# Mutating a minibinder against a DUF504 domain-containing protein

The starting design is a 90-residue, three-helix minibinder that sits against a DUF504 domain-containing protein.

Target: METKFELIEKELIENLYFPTEQVLEELKDRTQLKAELERAQVLGNVEHAKIKIYFEDAVSKKVVDTTVWGVTDQEIILKKGVTIPIHRIYKIV

Starting design: SEEDLRYLERLIEEFRRLLERFARAVREGRREEARRLREELERLNEEKEEAFERVAGQTVRFAHSNRPEIAAERLKVMLEIAKRELRKIQ

Predicted starting complex, target first:
Amino acid sequence: METKFELIEKELIENLYFPTEQVLEELKDRTQLKAELERAQVLGNVEHAKIKIYFEDAVSKKVVDTTVWGVTDQEIILKKGVTIPIHRIYKIV
Amino acid sequence: SEEDLRYLERLIEEFRRLLERFARAVREGRREEARRLREELERLNEEKEEAFERVAGQTVRFAHSNRPEIAAERLKVMLEIAKRELRKIQ
Repeated sequence: METKFELIEKELIENLYFPTEQVLEELKDRTQLKAELERAQVLGNVEHAKIKIYFEDAVSKKVVDTTVWGVTDQEIILKKGVTIPIHRIYKIV
Repeated sequence: SEEDLRYLERLIEEFRRLLERFARAVREGRREEARRLREELERLNEEKEEAFERVAGQTVRFAHSNRPEIAAERLKVMLEIAKRELRKIQ
């Protein structure tokens, strides 16, 4: 059965707790994700495009649909200054 | 126009610098500064959107006028500006 990601509004993300475990076990997958996030940053700042970000907090798998403003070593910064730690992100679309 | 592209470039660079300050303020627990920077980032983002729409409208007009090579070059310039000015936040 398909794993379901619950839609969340970006304004609610700052209330979430994120465990320290990485959701992507393979280094190859984490490296690919980082490259995709950096490309999404360019699109978000030039075309202001929204993307879907699939992630998991301590409670459940969630998806947010918003613009990536920036990518640091450890987290992404979304529109309105909301952050998600990169180690909790599965993929972007 | 060339002026619109330079303005967009300047806004993107200013936004990146402000975002670096915001990220630093959050990391260091400076909550009031982070709040003020967030408000500035939101305002500047709206200016970026408006500036982009001006440039995008010009690109469409060039394509509509059967000058697709000029439209393609303008888009390429915009993407190169973004790549050069947007890099990993420290």

Helices 1 and 2 flank the target's Trp69 and reach its Asn45 to His48 stretch, while helix 3 lies across target Val42 and Val46. All structures and binding outcomes here are predicted, not measured. Each step mutates the best binder so far, called the template.

## Step 1: E49Q and L86K

Q: Binder Glu49 touches target His48 and forms a salt bridge with target Lys79; binder Leu86 rests on target Val42 and Asn45. Would E49Q with L86K be worth keeping?

A: No, predicted binding declines. Gln49 keeps the His48 contact but loses the bridge, and Lys86 only grazes Val42. Either loss could be responsible.

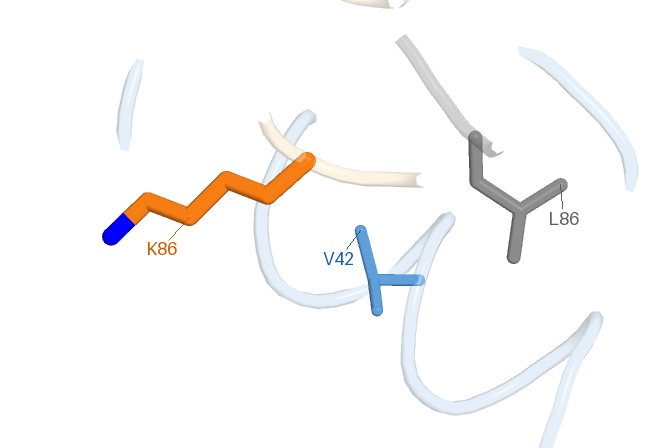
L86K near target Val42, with the old binder overlaid on the new pose (old side chain gray, new orange, target blue). Only one of the repeated predictions is pictured each time, with dashes for its possible hydrogen bonds; a bond that most other predictions lack is treated as absent in the text.

## Step 2: L19I and N45I

Q: Binder Leu19 and Asn45 both contact target Trp69, and Leu19 also reaches target Ile77. Does L19I with N45I make a stronger binder, a weaker one, or no change?

A: A far weaker one, by prediction, with no reliable pose. Isoleucine may fit poorly at either position.

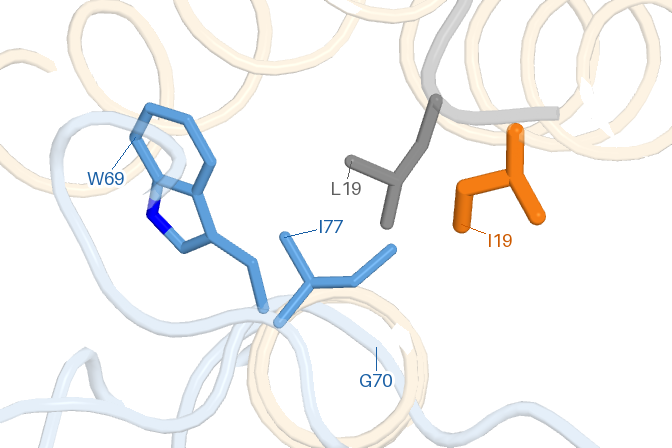
L19I on the template's pose, with target Trp69 and Ile77.

## Step 3: F15R

Q: Binder Phe15 lies against target Asn45 and Trp69. Is F15R better, worse or equivalent?

A: Far worse in the prediction, and no convincing complex forms. A flexible, charged side chain probably cannot replace the ring's nonpolar packing.

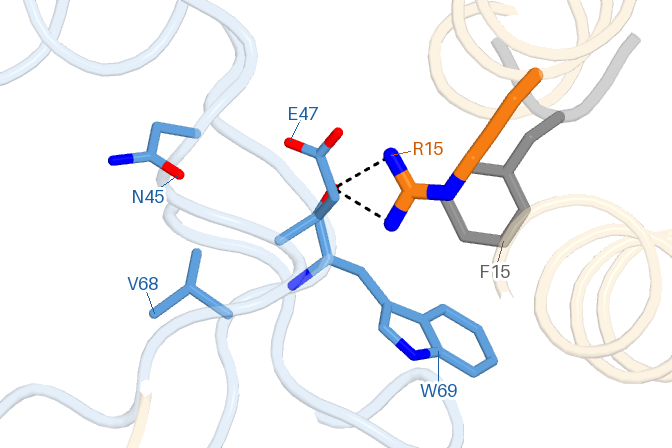
F15R with target Asn45 and Trp69.

## Step 4: F52G

Q: Binder Phe52 covers target Val46 and Glu47. Would F52G bind more weakly than the template, or more strongly?

A: Much more weakly, the prediction says, and its placement is uncertain. Glycine removes the packing surface and may also loosen helix 2.

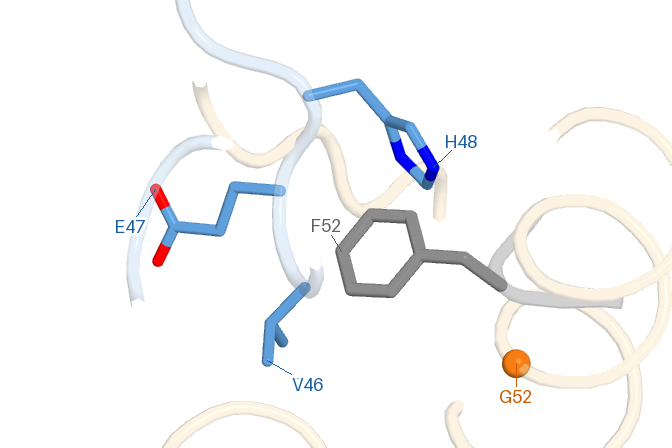
F52G on the template's pose, with target Val46 and Glu47.

## Step 5: E42Y

Q: Binder Glu42 just brushes target Trp69 and Lys80. Any benefit from E42Y?

A: None; it is a predicted liability. Tyr42 finds no lasting contact and the binder shifts, losing packing on target Gly81 and Lys80 and a hydrogen bond to target His48. The ring may be too bulky here.

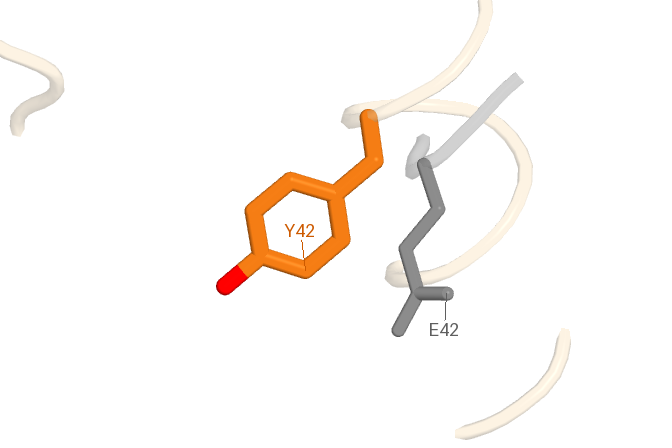
E42Y, with the old binder overlaid on the new pose and no target residue close enough to draw.

## Step 6: N45D

Q: Binder Asn45 leans on target Trp69. Is N45D worth adopting?

A: Yes, predicted binding improves, and this becomes the template. Asp45 keeps that packing and adds hydrogen bonds to target Trp69 and His48, including a backbone one with His48. The similarly sized carboxylate is a good acceptor, which apparently outweighs losing binder Glu49's bridge to target Lys79.

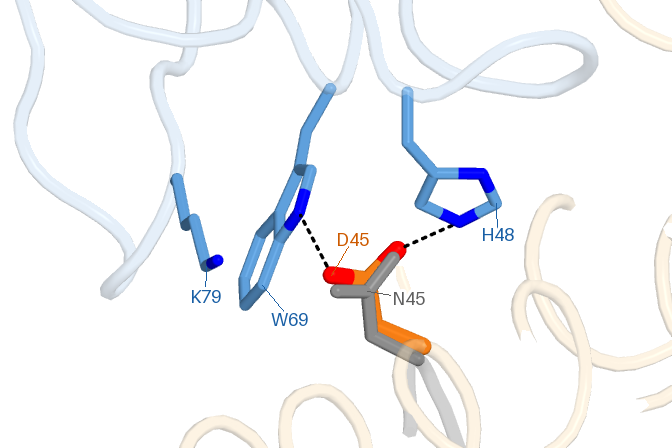
N45D with target His48, Trp69 and Lys79.

## Step 7: F22Y and V77K

Q: Binder Phe22 rests on target Gly81; binder Val77 has no consistent target contact. Where does F22Y with V77K belong: stronger, weaker or unchanged?

A: Far weaker, as computed, with no dependable pose. Lysine might disturb the helix bundle, but this pair cannot separate the two effects.

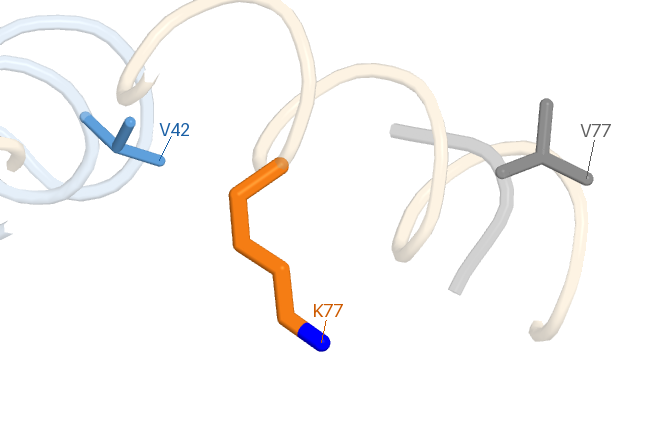
V77K on the template's pose, with target Val42.

## Step 8: E42D and T59I

Q: In this template, binder Glu42 contacts target Trp69, while binder Thr59 makes no regular target contact. Is E42D with T59I better, worse or equivalent?

A: Better, by prediction, so both are carried forward. Asp42 only skims target Trp69 and Lys80, Ile59 stays off the interface, and binder Asp45 loses its hydrogen bond to Trp69. The contacts do not explain the gain.

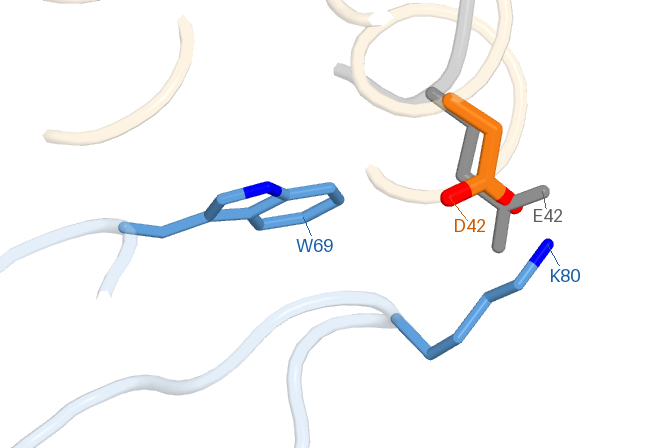
E42D with target Trp69 and Lys80.

## Step 9: L19V and L86F

Q: Binder Leu19 touches target Trp69 and Ile77; binder Leu86 now meets target Glu38, Arg39 and Val42. Would L19V with L86F weaken or strengthen binding?

A: Weaken it, the model suggests. Val19 keeps only Trp69, and Phe86 moves onto target Gln41, Val42 and Asn45. Binder Arg27 gains a salt bridge to target Asp73, but binder Asp45 loses its backbone bond with target His48. The larger ring may reseat the binder, though either mutation could contribute.

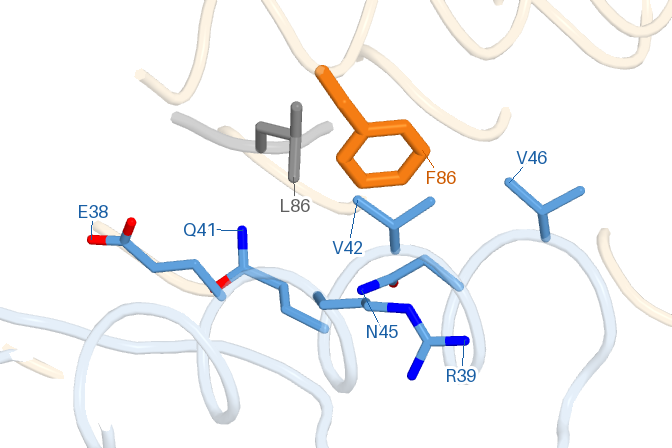
L86F with target Gln41, Val42 and Asn45.

## Step 10: D42F and D45R

Q: Binder Asp42 grazes target Trp69 and Lys80; binder Asp45 hydrogen-bonds to target His48 and touches Trp69. Any benefit from D42F with D45R?

A: None. Predicted binding falls sharply and no trustworthy pose emerges. Both add bulk and remove negative charge near target Lys79 and Lys80, plausibly a poor match.

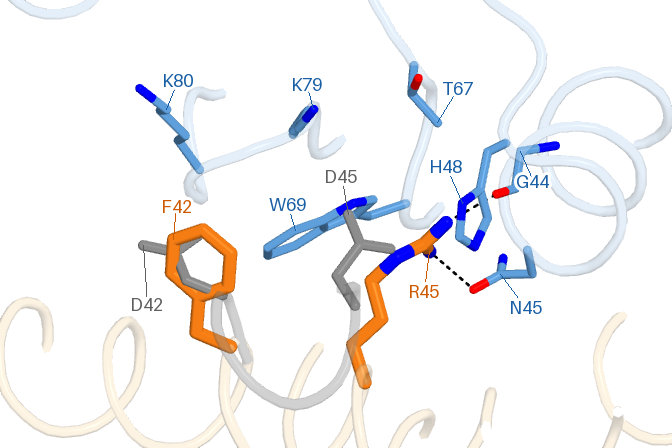
D42F and D45R with target His48, Trp69, Lys79 and Lys80.

## Step 11: L19V

Q: Binder Leu19 still spans target Trp69 and Ile77. Is L19V alone worth keeping?

A: Yes, modelled binding improves, and it joins the template. Val19 touches only Trp69, and binder Asp45 loses its hydrogen bonds with target His48, so the contacts leave the gain unexplained. The result does implicate L86F in step 9.

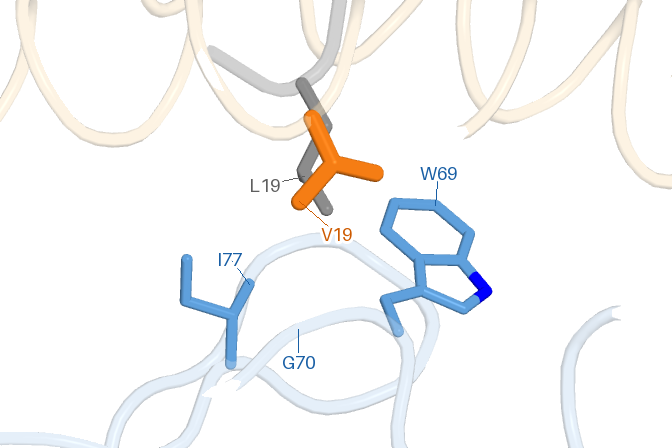
L19V with target Trp69 and Ile77.

## Step 12: D45M and E49Q

Q: Binder Asp45 sits against target Trp69; binder Glu49 contacts target His48 and shares a backbone hydrogen bond with it. Is D45M with E49Q stronger, weaker or unchanged?

A: Far weaker in the model, without a credible pose. Losing both carboxylates near target His48 and Lys79 is a likely cause, though their shares are unknown.

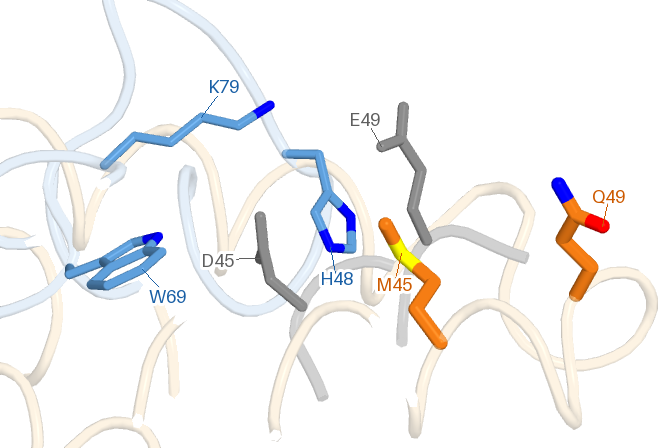
D45M and E49Q on the template's pose, with target His48, Trp69 and Lys79.

## Step 13: F22Y and M78L

Q: Binder Phe22 lies on target Ile77 and Gly81; binder Met78 scarcely reaches target Val46. How does F22Y with M78L rate: better, worse or equivalent?

A: Better, as predicted, and both enter the template. Tyr22 keeps the packing and hydrogen-bonds to Gly81's backbone, Leu78 has no stable target contact, and binder Asp45 regains its bonds with target His48. The hydroxyl may help, although it is not tested alone. V77K now looks the likelier problem in step 7.

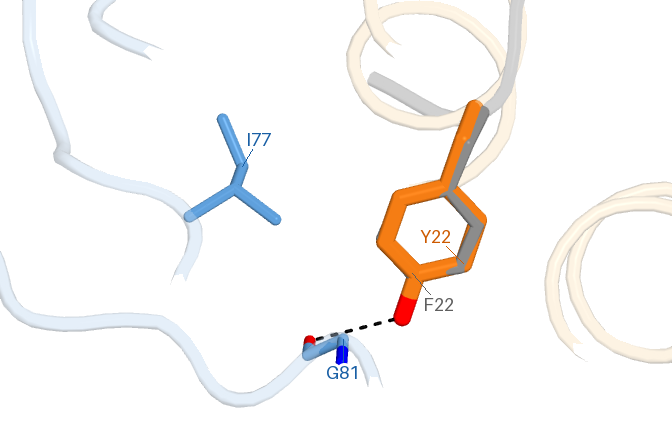
F22Y with target Ile77 and Gly81.

## Step 14: F52K

Q: Binder Phe52 still covers target Val46 and Glu47. Would F52K bind more weakly or more strongly?

A: Much more weakly, by prediction. Lys52 touches Glu47 but leaves Val46, and binder Lys48 stops packing against target His48. As with glycine, losing the broad nonpolar surface seems costly, even with an opposite charge nearby.

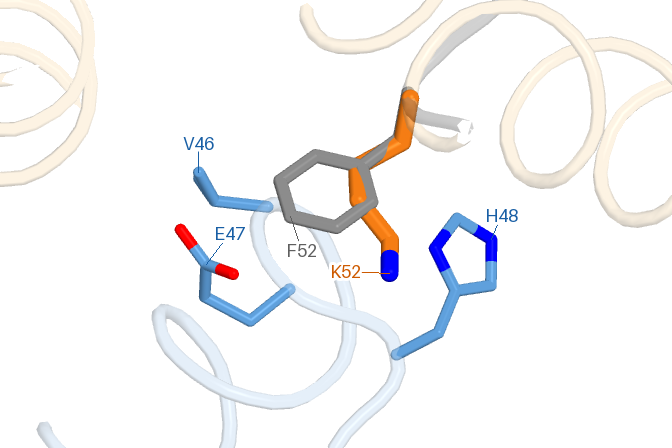
F52K with target Val46, Glu47 and His48.

## Step 15: V19L and D45R

Q: Binder Val19 and Asp45 contact target Trp69, and Asp45 also bonds with target His48. Any benefit from V19L with D45R?

A: None; predicted binding is far worse and the pose unresolved. Earlier templates tolerate Leu19, so suspicion falls on the long, positive Arg45, also present in step 10.

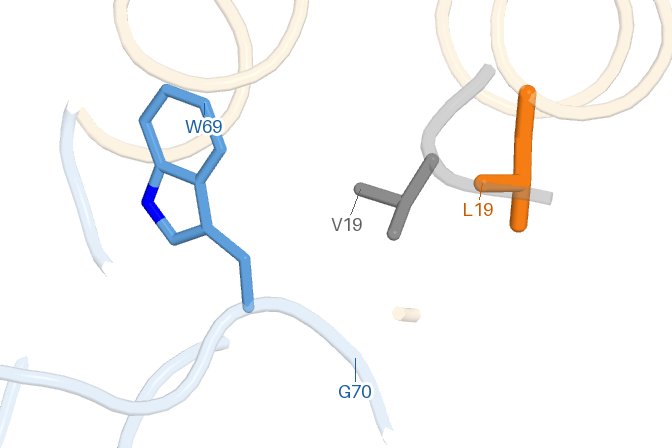
V19L on the template's pose, with target Trp69 and Gly70.

## Step 16: I12Q and R27H

Q: Binder Ile12 touches target Val46; binder Arg27 hydrogen-bonds to target Thr72 and forms salt bridges with target Asp73 and Glu75. Is I12Q with R27H worth adopting?

A: No, computed binding declines steeply. Gln12 keeps Val46 and bonds to target Asn45's backbone, but His27 merely brushes target Gln74. Binder Asp45 and Lys48 also lose their hydrogen bonds with target His48. Histidine's shorter reach and weaker charge may explain the drop, though I12Q could contribute.

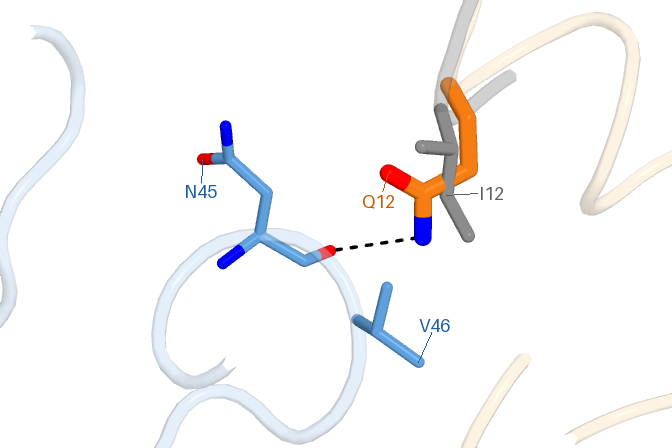
I12Q with target Asn45 and Val46.

## What this target wants

The best design comes from step 13 and carries L19V, F22Y, E42D, N45D, T59I and M78L. Its interface is confidently modelled, and its predicted binding is far better than the start's.

Final design: SEEDLRYLERLIEEFRRLVERYARAVREGRREEARRLREELDRLDEEKEEAFERVAGQIVRFAHSNRPEIAAERLKVLLEIAKRELRKIQ

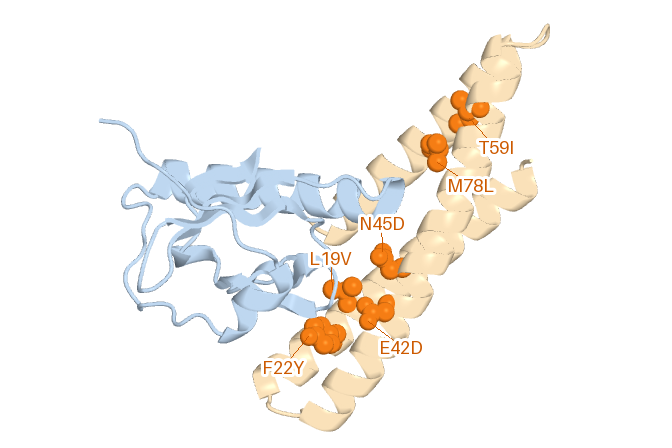
The final complex, target pale blue and binder pale orange, with side chains that differ from the start as orange spheres.

The predictions favor nonpolar packing on target Trp69 and Val46: binder Phe15, a compact Val19 and Leu41 on the former, and Ile12 and Phe52 on the latter. Binder Leu86 suits target Val42, and Tyr22 offers a ring and a hydroxyl to target Gly81.

They also favor a short acidic side chain at binder position 45, joining binder Lys48 and Glu49 around target His48. Binder Arg27 supplies a long, positive partner for target Asp73 and Glu75, while binder Arg38 bonds to target Lys80's backbone.

The models argue against Arg at binder position 15, Gly or Lys at 52, Tyr at 42 and Phe at 86. Larger or nonpolar replacements at 45, Gln49, Lys77, Lys86 and His27 also look unfavorable, though that evidence comes only from paired mutations.